Swapping side chains in an antibody against a LysR-type protein

The starting design is an antibody Fv that sits against a helical surface and an adjoining loop of an HTH LysR-type domain-containing protein from Veillonella seminalis. All structures and binding effects here are computed, and none was measured in an experiment.

Target sequence: MLNQLRYFLAVVKYHNFTEAAEVCHISQSAISQQIKALEQDLGVQLLSRQGRSFEMTAAGEMFYQRGL

Starting design: VH: QVQLVQSGGGVVQPGRSLKLSCLASGYTFTDHWINWVKQRPGRGLEWIGRINPADGITHYNQDFKDRFTISRDKSKNTLYLQMNSLRPEDTAVYYCARIEILALQDWGQGTLVTVSS VL: DIQMTQSPSTLSASVGDRVTITCKASENILFLLSWYQQKPGKAPKLLIYGADILHTGVPSRFSGSGSGTDFTLTISSLQPDDFATYYCGQSKSRIGTFGQGTKVEVK

Modelled complex:
């Protein structure tokens, strides 16, 4: 969970999966899968994906505020 | 306005099956997991399991995994709890509840199931 | 499984009292703790989520605190509508768990 939270925080910070993946030294597909796995474990969406973009959900906002 | 309207309960004999329904409205059905919760008379709350309506992935409390199945029908915005091989200790009120904010914020009204001879 | 232990199991109080209920988790659940109120014959109602965030429409006399393993629900001045059973619940694990409940009843 802690590594997946770190990946989530990076995606939000950079507002970009590709940049977050580069900073975290993993592939874009891997960071996307790790965030999906975190969401599955929690049973909520943290990001609401709309085409190529995304927004934080209410649950995502809570995690971001507490993770900083 | 989010609503979870439950149905399908009743009185049944031991060894029989029941299928409970939870009709969801007022939000995008596939965006939020639905949880099932059991409450025996005069007892506390027990989490049964949950389902992601988008892809149908389920998680179960091991105490229920062999006899209870959670499913959904996206075309009807409905969640189901299939209960098999019912026992007297399954007598309870069963709730469906929606999670969005890492908490069960919206609850159905509950469905009473009575298992007796 | 993450076990949640509430204290006390039953609490007698009068209108106007400050009421404190505690909840202990068997392992670190971060801030993933919620409080629910239930009256006889009704579904539980969410009061507090994220350990300390008041759910919409819940009176401000309710507050939550804590993180990690130790959590507290406080009712600053008990009202007649507050006599009920209260549950904590954790949502960190794939299958959540509830405390055993605390019944707040008229003294």
């Amino acid at each position: 969970m802690l590594n997946q939270l770190r990946y989530f925080l990076a995606v939000v910070k950079y507002h970009n999966f590709t940049e977050a993946a580069e900073v975290c030294h993993i592939s874009q597909s891997a960071i996307s899968q790790q965030i999906k796995a975190l969401e599955q474990d929690l049973g909520v969406q943290l990001l609401s994906r709309q085409g190529r973009s995304f927004e934080m959900t209410a649950a995502g906002e809570m995690f971001y505020q507490r993770g900083l | 306005q989010v609503q979870l309207v439950q149905s399908g309960g009743g009185v049944v004999q031991p060894g029989r099956s029941l299928k409970l329904s939870c009709l969801a409205s007022g939000y995008t059905f596939t965006d939020h997991w639905i949880n099932w919760v059991k409450q025996r008379p005069g007892r506390g709350l027990e989490w049964i399991g949950r389902i992601n309506p988008a892809d149908g992935i389920t998680h179960y409390n091991q105490d229920f995994k062999d006899r209870f199945t959670i499913s959904r029908d996206k075309s009807k915005n409905t969640l189901y709890l299939q209960m098999n091989s019912l026992r007297p200790e399954d007598t309870a009120v069963y709730y469906c509840a929606r999670i969005e904010i890492l908490a069960l914020q919206d609850w159905g009204q509950g469905t009473l199931v009575t298992v007796s001879s | 499984d993450i076990q949640m232990t509430q204290s006390p199991s039953t609490l007698s109080a009068s209108v106007g009292d400050r009421v404190t209920i505690t909840c202990k988790a068997s392992e670190n659940i971060l801030f993933l703790l919620s409080w629910y109120q239930q009256k006889p014959g009704k579904a539980p109602k969410l009061l507090i989520y994220g350990a300390d965030i008041l759910h919409t429409g819940v009176p401000s006399r309710f507050s939550g605190s804590g993180s990690g393993t130790d959590f507290t629900l406080t009712i600053s001045s008990l009202q007649p509508d507050d006599f009920a059973t209260y549950y904590c619940g954790q949502s960190k694990s794939r299958i959540g768990t509830f405390g055993q409940g605390t019944k707040v009843e008229v003294k």

Residues are numbered sequentially along each chain, without an antibody numbering scheme. Heavy-chain Trp33 and Arg50 meet the target between Gln40 and Gly43, while heavy-chain Leu102 lies on a nonpolar patch of target Leu42, Val44, Ala59, Met62 and Phe63. Light-chain Asp52 and Arg94 form salt bridges with target Arg66 and Asp41, respectively. Each trial is compared with the baseline, the best design up to that point.

Q: Heavy-chain Trp33 rests on target Gln40 and Gly43, while light-chain Leu30 grazes target Met1 and light-chain Lys92 lies against it. What comes of heavy-chain W33I with light-chain L30I and K92P?

A: The result is a large predicted loss. Ile30 reaches target Met1 and Phe63, but Ile33 keeps only Gly43 and Pro92 makes no lasting contact. Heavy-chain Leu102 also slips off Ala59 and Phe63. Losing the broad tryptophan ring may matter, though the swaps cannot be separated.

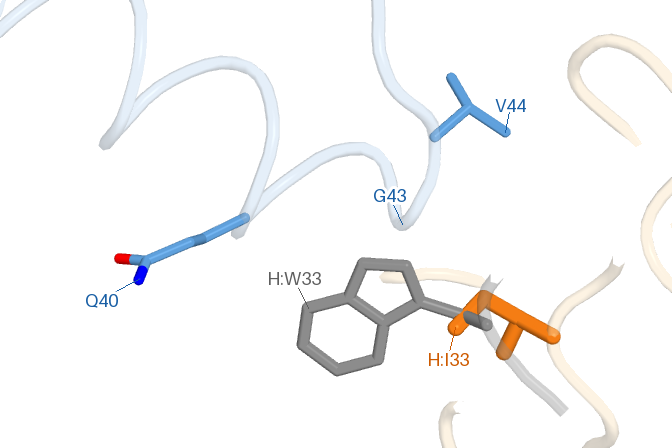
Heavy-chain W33I, with the old side chain in gray, the new one in orange, and target Gln40, Gly43 and Val44 in blue. Only one of the repeated predictions is pictured each time, with dashes for its possible hydrogen bonds; a bond that most other predictions lack is treated as absent in the text.

Q: In the light chain, Phe31 covers target Met62, Phe63 and Arg66, Leu32 touches Phe63, and Ile53 touches Met62. How do F31W, L32M and I53R fare together?

A: They give a predicted gain and enter the baseline. Trp31 keeps the same partners, Met32 adds target Leu42, and Arg53 hydrogen-bonds to target Gln65, although it sits near the like charge of Arg66. Fuller coverage of the nonpolar patch is a plausible reason, but no single swap can take the credit.

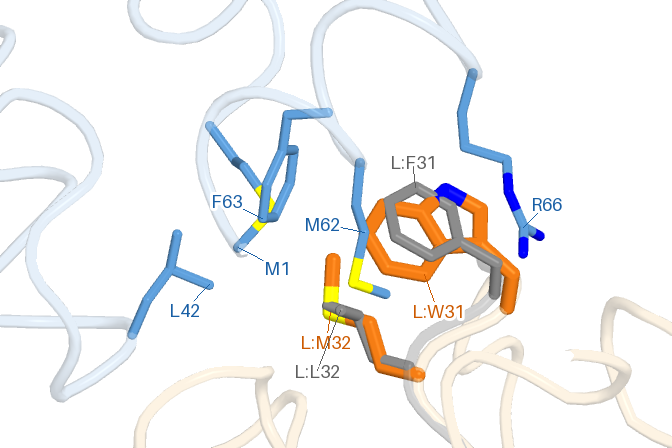
Light-chain F31W and L32M beside target Met1, Leu42, Met62, Phe63 and Arg66.

Q: Heavy-chain Ile101, in CDR-H3, only brushes target Ala58 and Met62. What does I101L do?

A: A predicted loss follows. Leu101 settles against target Ala58, Ala59 and Met62, so the contacts do not explain the result.

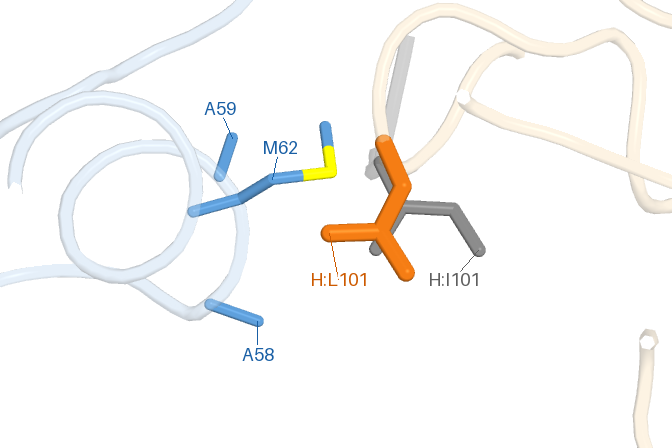
Heavy-chain I101L near target Ala58, Ala59 and Met62.

Q: Heavy-chain Glu100 lies at the edge of target Val44, Ala58 and Ala59. What happens with E100F?

A: This is also a predicted loss. Phe100 rests on Ala58, and heavy-chain Ile101 closes on Ala58 and Met62. The added contact offers no explanation, though this rim position may prefer a polar side chain.

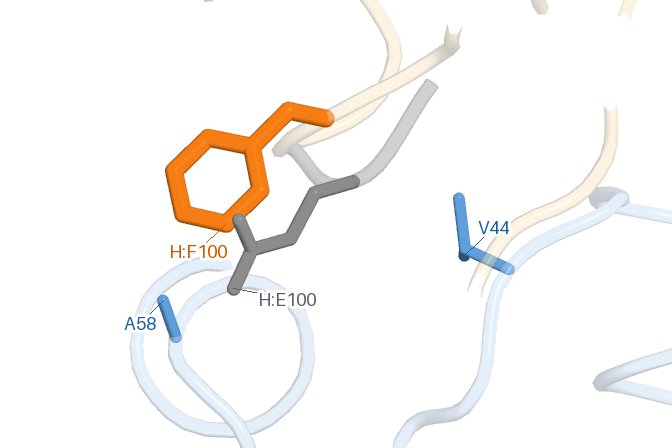
Heavy-chain E100F with target Val44 and Ala58.

Q: Heavy-chain Trp33 lies across target Gln40 and Gly43, and light-chain Arg53 hydrogen-bonds to target Gln65. How does heavy-chain W33L with light-chain R53K compare?

A: The pair brings a large predicted loss. Leu33 misses Gln40, and Lys53 gives up the hydrogen bond while staying near target Arg66. Heavy-chain Arg50 also loses its bond to the target Leu42 backbone. Trp33 has been removed in both large losses so far, which makes it a suspect.

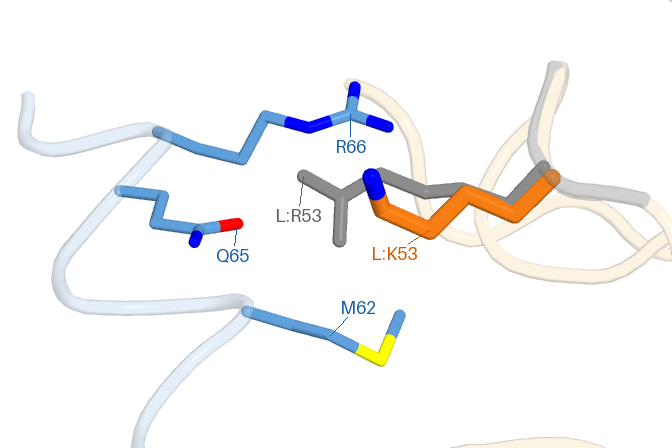
Light-chain R53K alongside target Met62, Gln65 and Arg66.

Q: Heavy-chain Leu102 now touches target Leu42, Val44 and Phe63. What is the effect of L102F?

A: The swap earns a predicted gain and is carried forward. Phe102 keeps those partners and adds target Ala59, while heavy-chain Trp33 picks up Val44 and heavy-chain Ile101 picks up Ala58 and Met62. The larger ring probably fills the nonpolar pocket more completely.

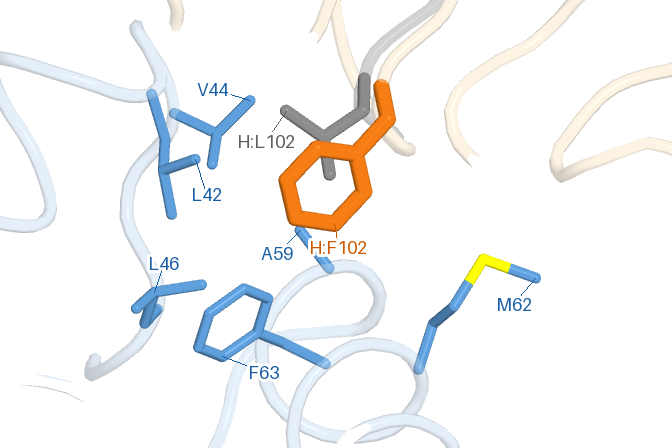
Heavy-chain L102F among target Leu42, Val44, Leu46, Ala59, Met62 and Phe63.

Q: Heavy-chain Phe102 sits among target Leu42, Val44, Ala59 and Phe63. Where does F102Y lead?

A: It leads to a predicted loss. Tyr102 hydrogen-bonds to the Ala59 backbone and touches target Met62, but leaves Phe63. The new bond may not repay the cost of taking a hydroxyl out of water and fitting it into a greasy pocket.

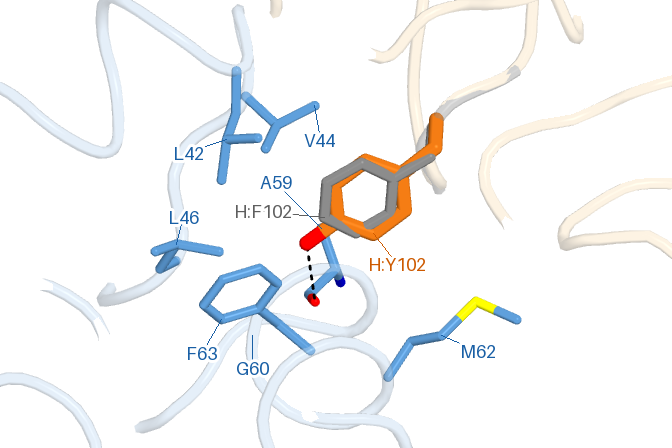
Heavy-chain F102Y amid target Leu42, Val44, Leu46, Ala59, Gly60, Met62 and Phe63.

Q: Light-chain Ser91, in CDR-L3, makes only glancing contact with target Leu42. What does S91D change?

A: The predicted loss is large. Asp91 still only skims Leu42. Heavy-chain Arg50 loses its bond to the target Gln40 backbone, although the heavy-chain Thr30 backbone gains one to target Gln45. A charge beside a nonpolar residue is probably costly and may shift the fit.

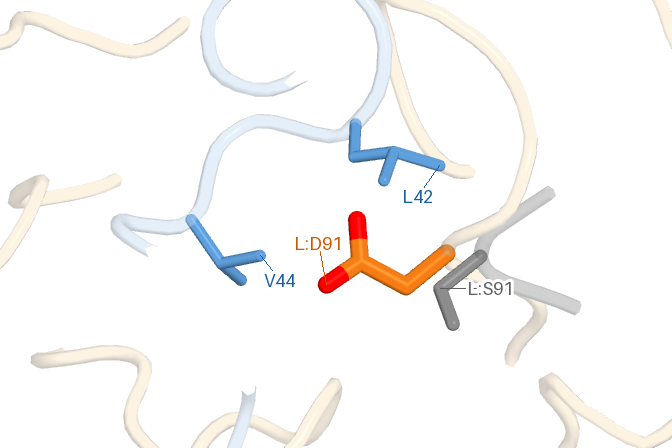
Light-chain S91D next to target Leu42 and Val44.

Q: Heavy-chain Ile99 touches target Val44. In the current baseline, light-chain Arg53 leans on target Met62, close to Arg66. How do heavy-chain I99R and light-chain R53K perform?

A: Together they yield a predicted gain, and both join the baseline. Arg99 lies along target Gly43 and Val44 and hydrogen-bonds to the backbone of Leu42 and Gly43. Lys53 leaves Met62 and remains near Arg66. Arginine suits the exposed carbonyls where a helix ends, so it is the likelier contributor, though it is not tested alone.

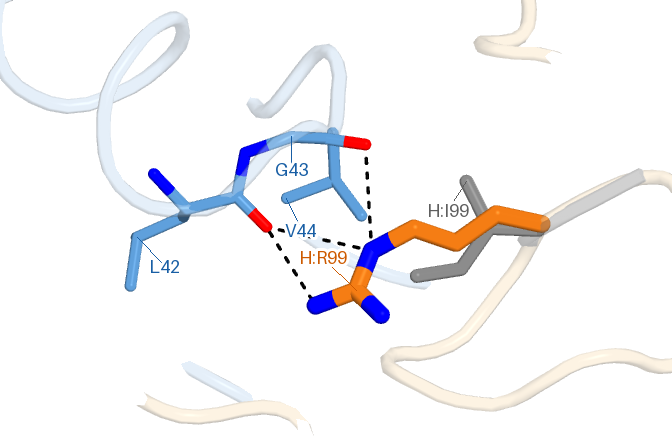
Heavy-chain I99R with target Leu42, Gly43 and Val44.

Q: Heavy-chain Arg50 hydrogen-bonds to the backbone of target Gln40 and Asp41, and heavy-chain Glu100 skirts target Val44 and Ala59. What follows from R50K with E100W?

A: A large predicted loss results. Lys50 forms neither bond and only grazes the target from Gln40 to Gly43, while Trp100 rests on Ala58. Lysine keeps the charge but lacks arginine's flat array of donors, which may explain part of the drop. The ring at position 100 may share the blame.

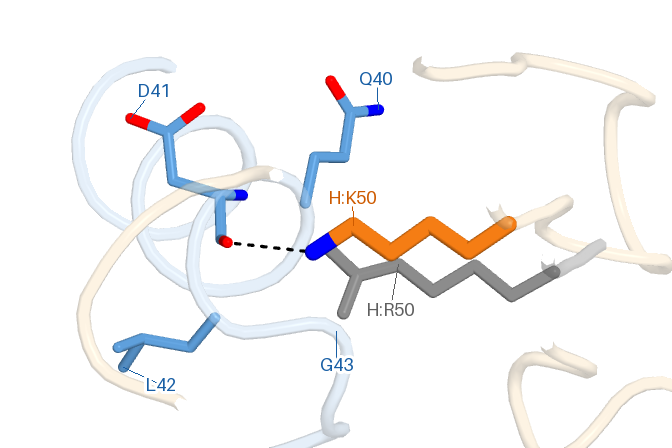
Heavy-chain R50K facing target Gln40, Asp41, Leu42 and Gly43.

Q: Heavy-chain Trp33 covers target Gln40 and Gly43, heavy-chain Arg99 bonds to the target backbone at Leu42 and Gly43, and light-chain Tyr49, a framework residue, touches target Met62. What about heavy-chain W33A and R99Y with light-chain Y49S?

A: The combination suffers a large predicted loss. Ala33 and Ser49 scarcely reach the target, and Tyr99 lies on Gly43 and Val44 without the hydrogen bonds. Light-chain Met32 also leaves Leu42. Reduced packing and lost bonds probably add up.

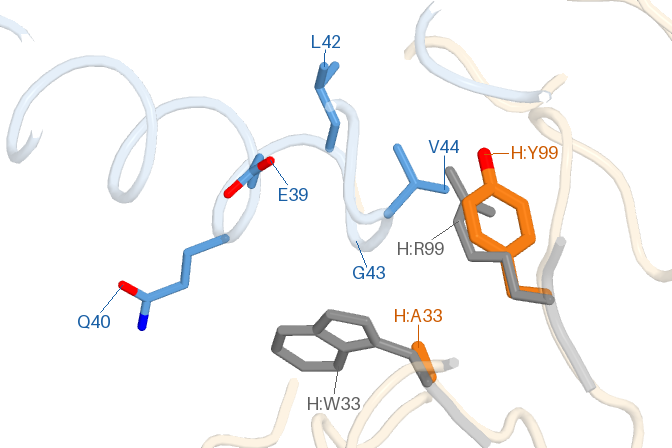
Heavy-chain R99Y and W33A near target Glu39, Gln40, Leu42, Gly43 and Val44.

Q: Heavy-chain Trp33 sits on target Gln40 and Gly43, heavy-chain His59 just reaches Gln40, and light-chain Ser91 just reaches target Leu42. How do heavy-chain W33L and H59L with light-chain S91F turn out?

A: They produce a large predicted loss. Leu33 holds only Gly43, Leu59 has no stable partner, and Phe91 adds no firm contact. Heavy-chain Arg50 and Arg99 lose their backbone bonds to target Asp41 and Gly43, respectively. The tryptophan may help position these arginines, though the other swaps could also disturb them.

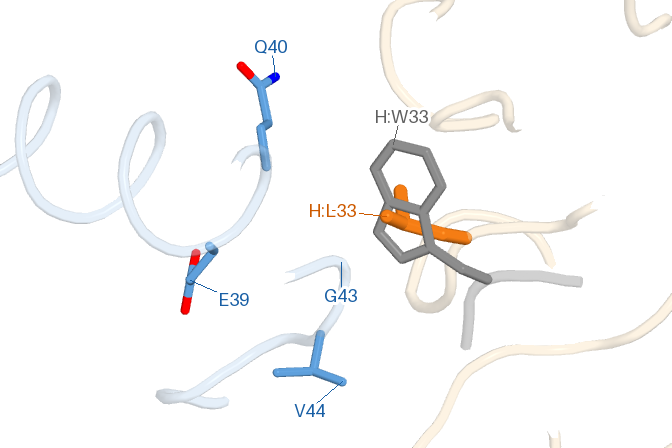
Heavy-chain W33L beside target Glu39, Gln40, Gly43 and Val44.

Q: In the light chain, Trp31 spans target Met62, Phe63 and Arg66, Lys92 brushes target Asp41, and Arg94 forms a salt bridge with Asp41. What do W31I, K92H and R94E do?

A: The outcome is a large predicted loss. The variant cannot be placed reliably on the target, so its contacts are unknown. Shrinking the ring and putting a negative charge near Asp41 are both plausible causes.

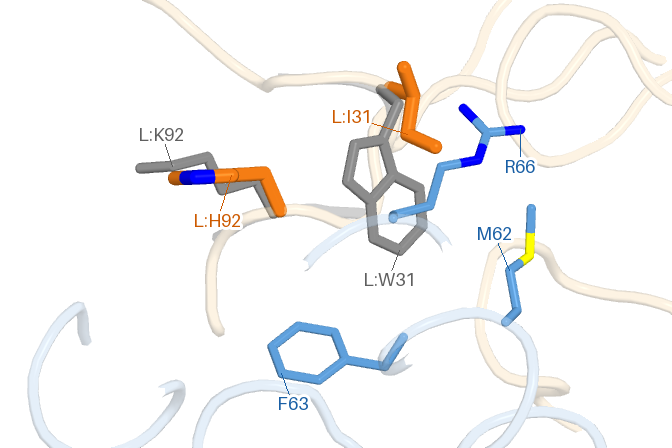
Light-chain W31I and K92H, laid onto the earlier design's pose, with target Met62, Phe63 and Arg66.

Q: The backbone of light-chain Gly50, in CDR-L2, hydrogen-bonds to target Arg66. What is the effect of G50K?

A: This swap alone causes a large predicted loss and leaves the binding position uncertain. A long, positive side chain might crowd this close approach or repel Arg66.

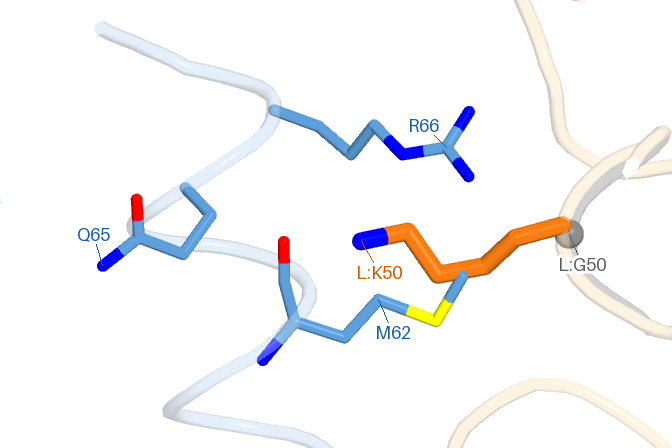
Light-chain G50K, overlaid on the earlier design's pose, with target Met62, Gln65 and Arg66.

Q: Heavy-chain Asp31 lightly touches target Gln45, and light-chain Tyr49 rests on target Met62. How does heavy-chain D31A with light-chain Y49E fare?

A: The pair shows a predicted loss. Ala31 stays at the fringe of Gln45, Glu49 hardly meets Met62, and heavy-chain Arg99 loses its bond to target Gly43. An aromatic ring probably suits the methionine better than a carboxylate does, though D31A may contribute.

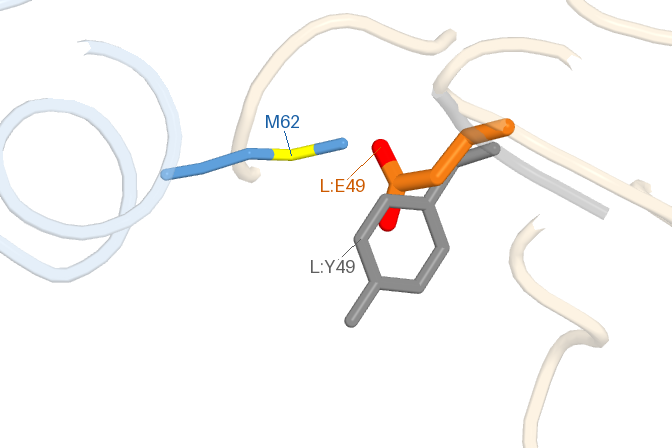
Light-chain Y49E next to target Met62.

Q: Heavy-chain Phe102 occupies the target's nonpolar pocket, light-chain Met32 touches target Leu42 and Phe63, and the light-chain Gly50 backbone bonds to target Arg66. What comes of heavy-chain F102Y with light-chain M32W and G50Q?

A: There is a large predicted loss, and no dependable model of the complex emerges. Every swap adds bulk at a close contact, so crowding is a reasonable guess.

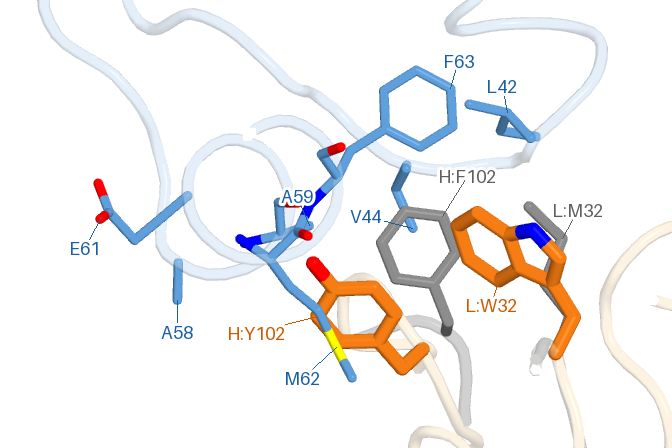
Heavy-chain F102Y and light-chain M32W, placed on the earlier design's pose, with target Leu42, Val44, Ala58, Ala59, Glu61, Met62 and Phe63.

The best design overall carries heavy-chain I99R and L102F with light-chain F31W, L32M and I53K. It shows a large predicted gain over the start, and its interface is modelled with confidence.

Final design: VH: QVQLVQSGGGVVQPGRSLKLSCLASGYTFTDHWINWVKQRPGRGLEWIGRINPADGITHYNQDFKDRFTISRDKSKNTLYLQMNSLRPEDTAVYYCARREIFALQDWGQGTLVTVSS VL: DIQMTQSPSTLSASVGDRVTITCKASENILWMLSWYQQKPGKAPKLLIYGADKLHTGVPSRFSGSGSGTDFTLTISSLQPDDFATYYCGQSKSRIGTFGQGTKVEVK

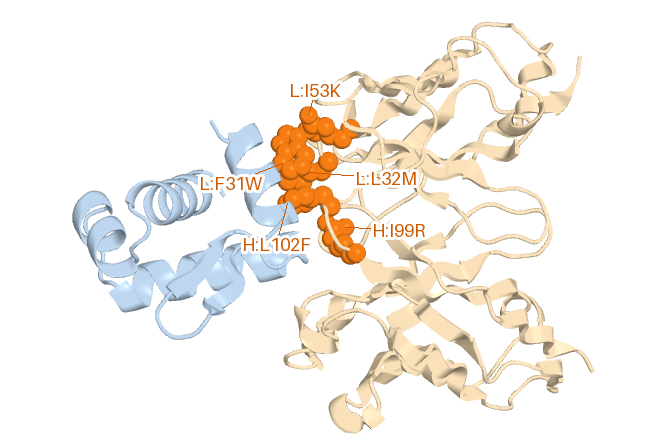
The whole final complex, with the target in pale blue, the binder in pale orange, and side chains that differ from the start as orange spheres.

The predictions favor nonpolar cover for the target's Leu42, Val44, Ala59, Met62 and Phe63. Phenylalanine at heavy-chain 102 does better there than leucine or tyrosine, and it is flanked by heavy-chain Ile101 and light-chain Trp31, Met32 and Tyr49. Along the target backbone from Gln40 to Gly43, the predictions favor hydrogen bonds from heavy-chain Arg50 and Arg99, with the broad ring of heavy-chain Trp33 alongside. At the edges, the best design keeps light-chain Arg94 paired with target Asp41, and light-chain Asp52 and the Gly50 backbone paired with target Arg66.

The predictions weigh against leucine at heavy-chain 101, aromatic rings at heavy-chain 100, aspartate at light-chain 91 and long side chains at light-chain 50. Shrinking heavy-chain Trp33 accompanies a large predicted loss every time, though always alongside other swaps. Extra contact alone does not ensure a predicted gain against this target.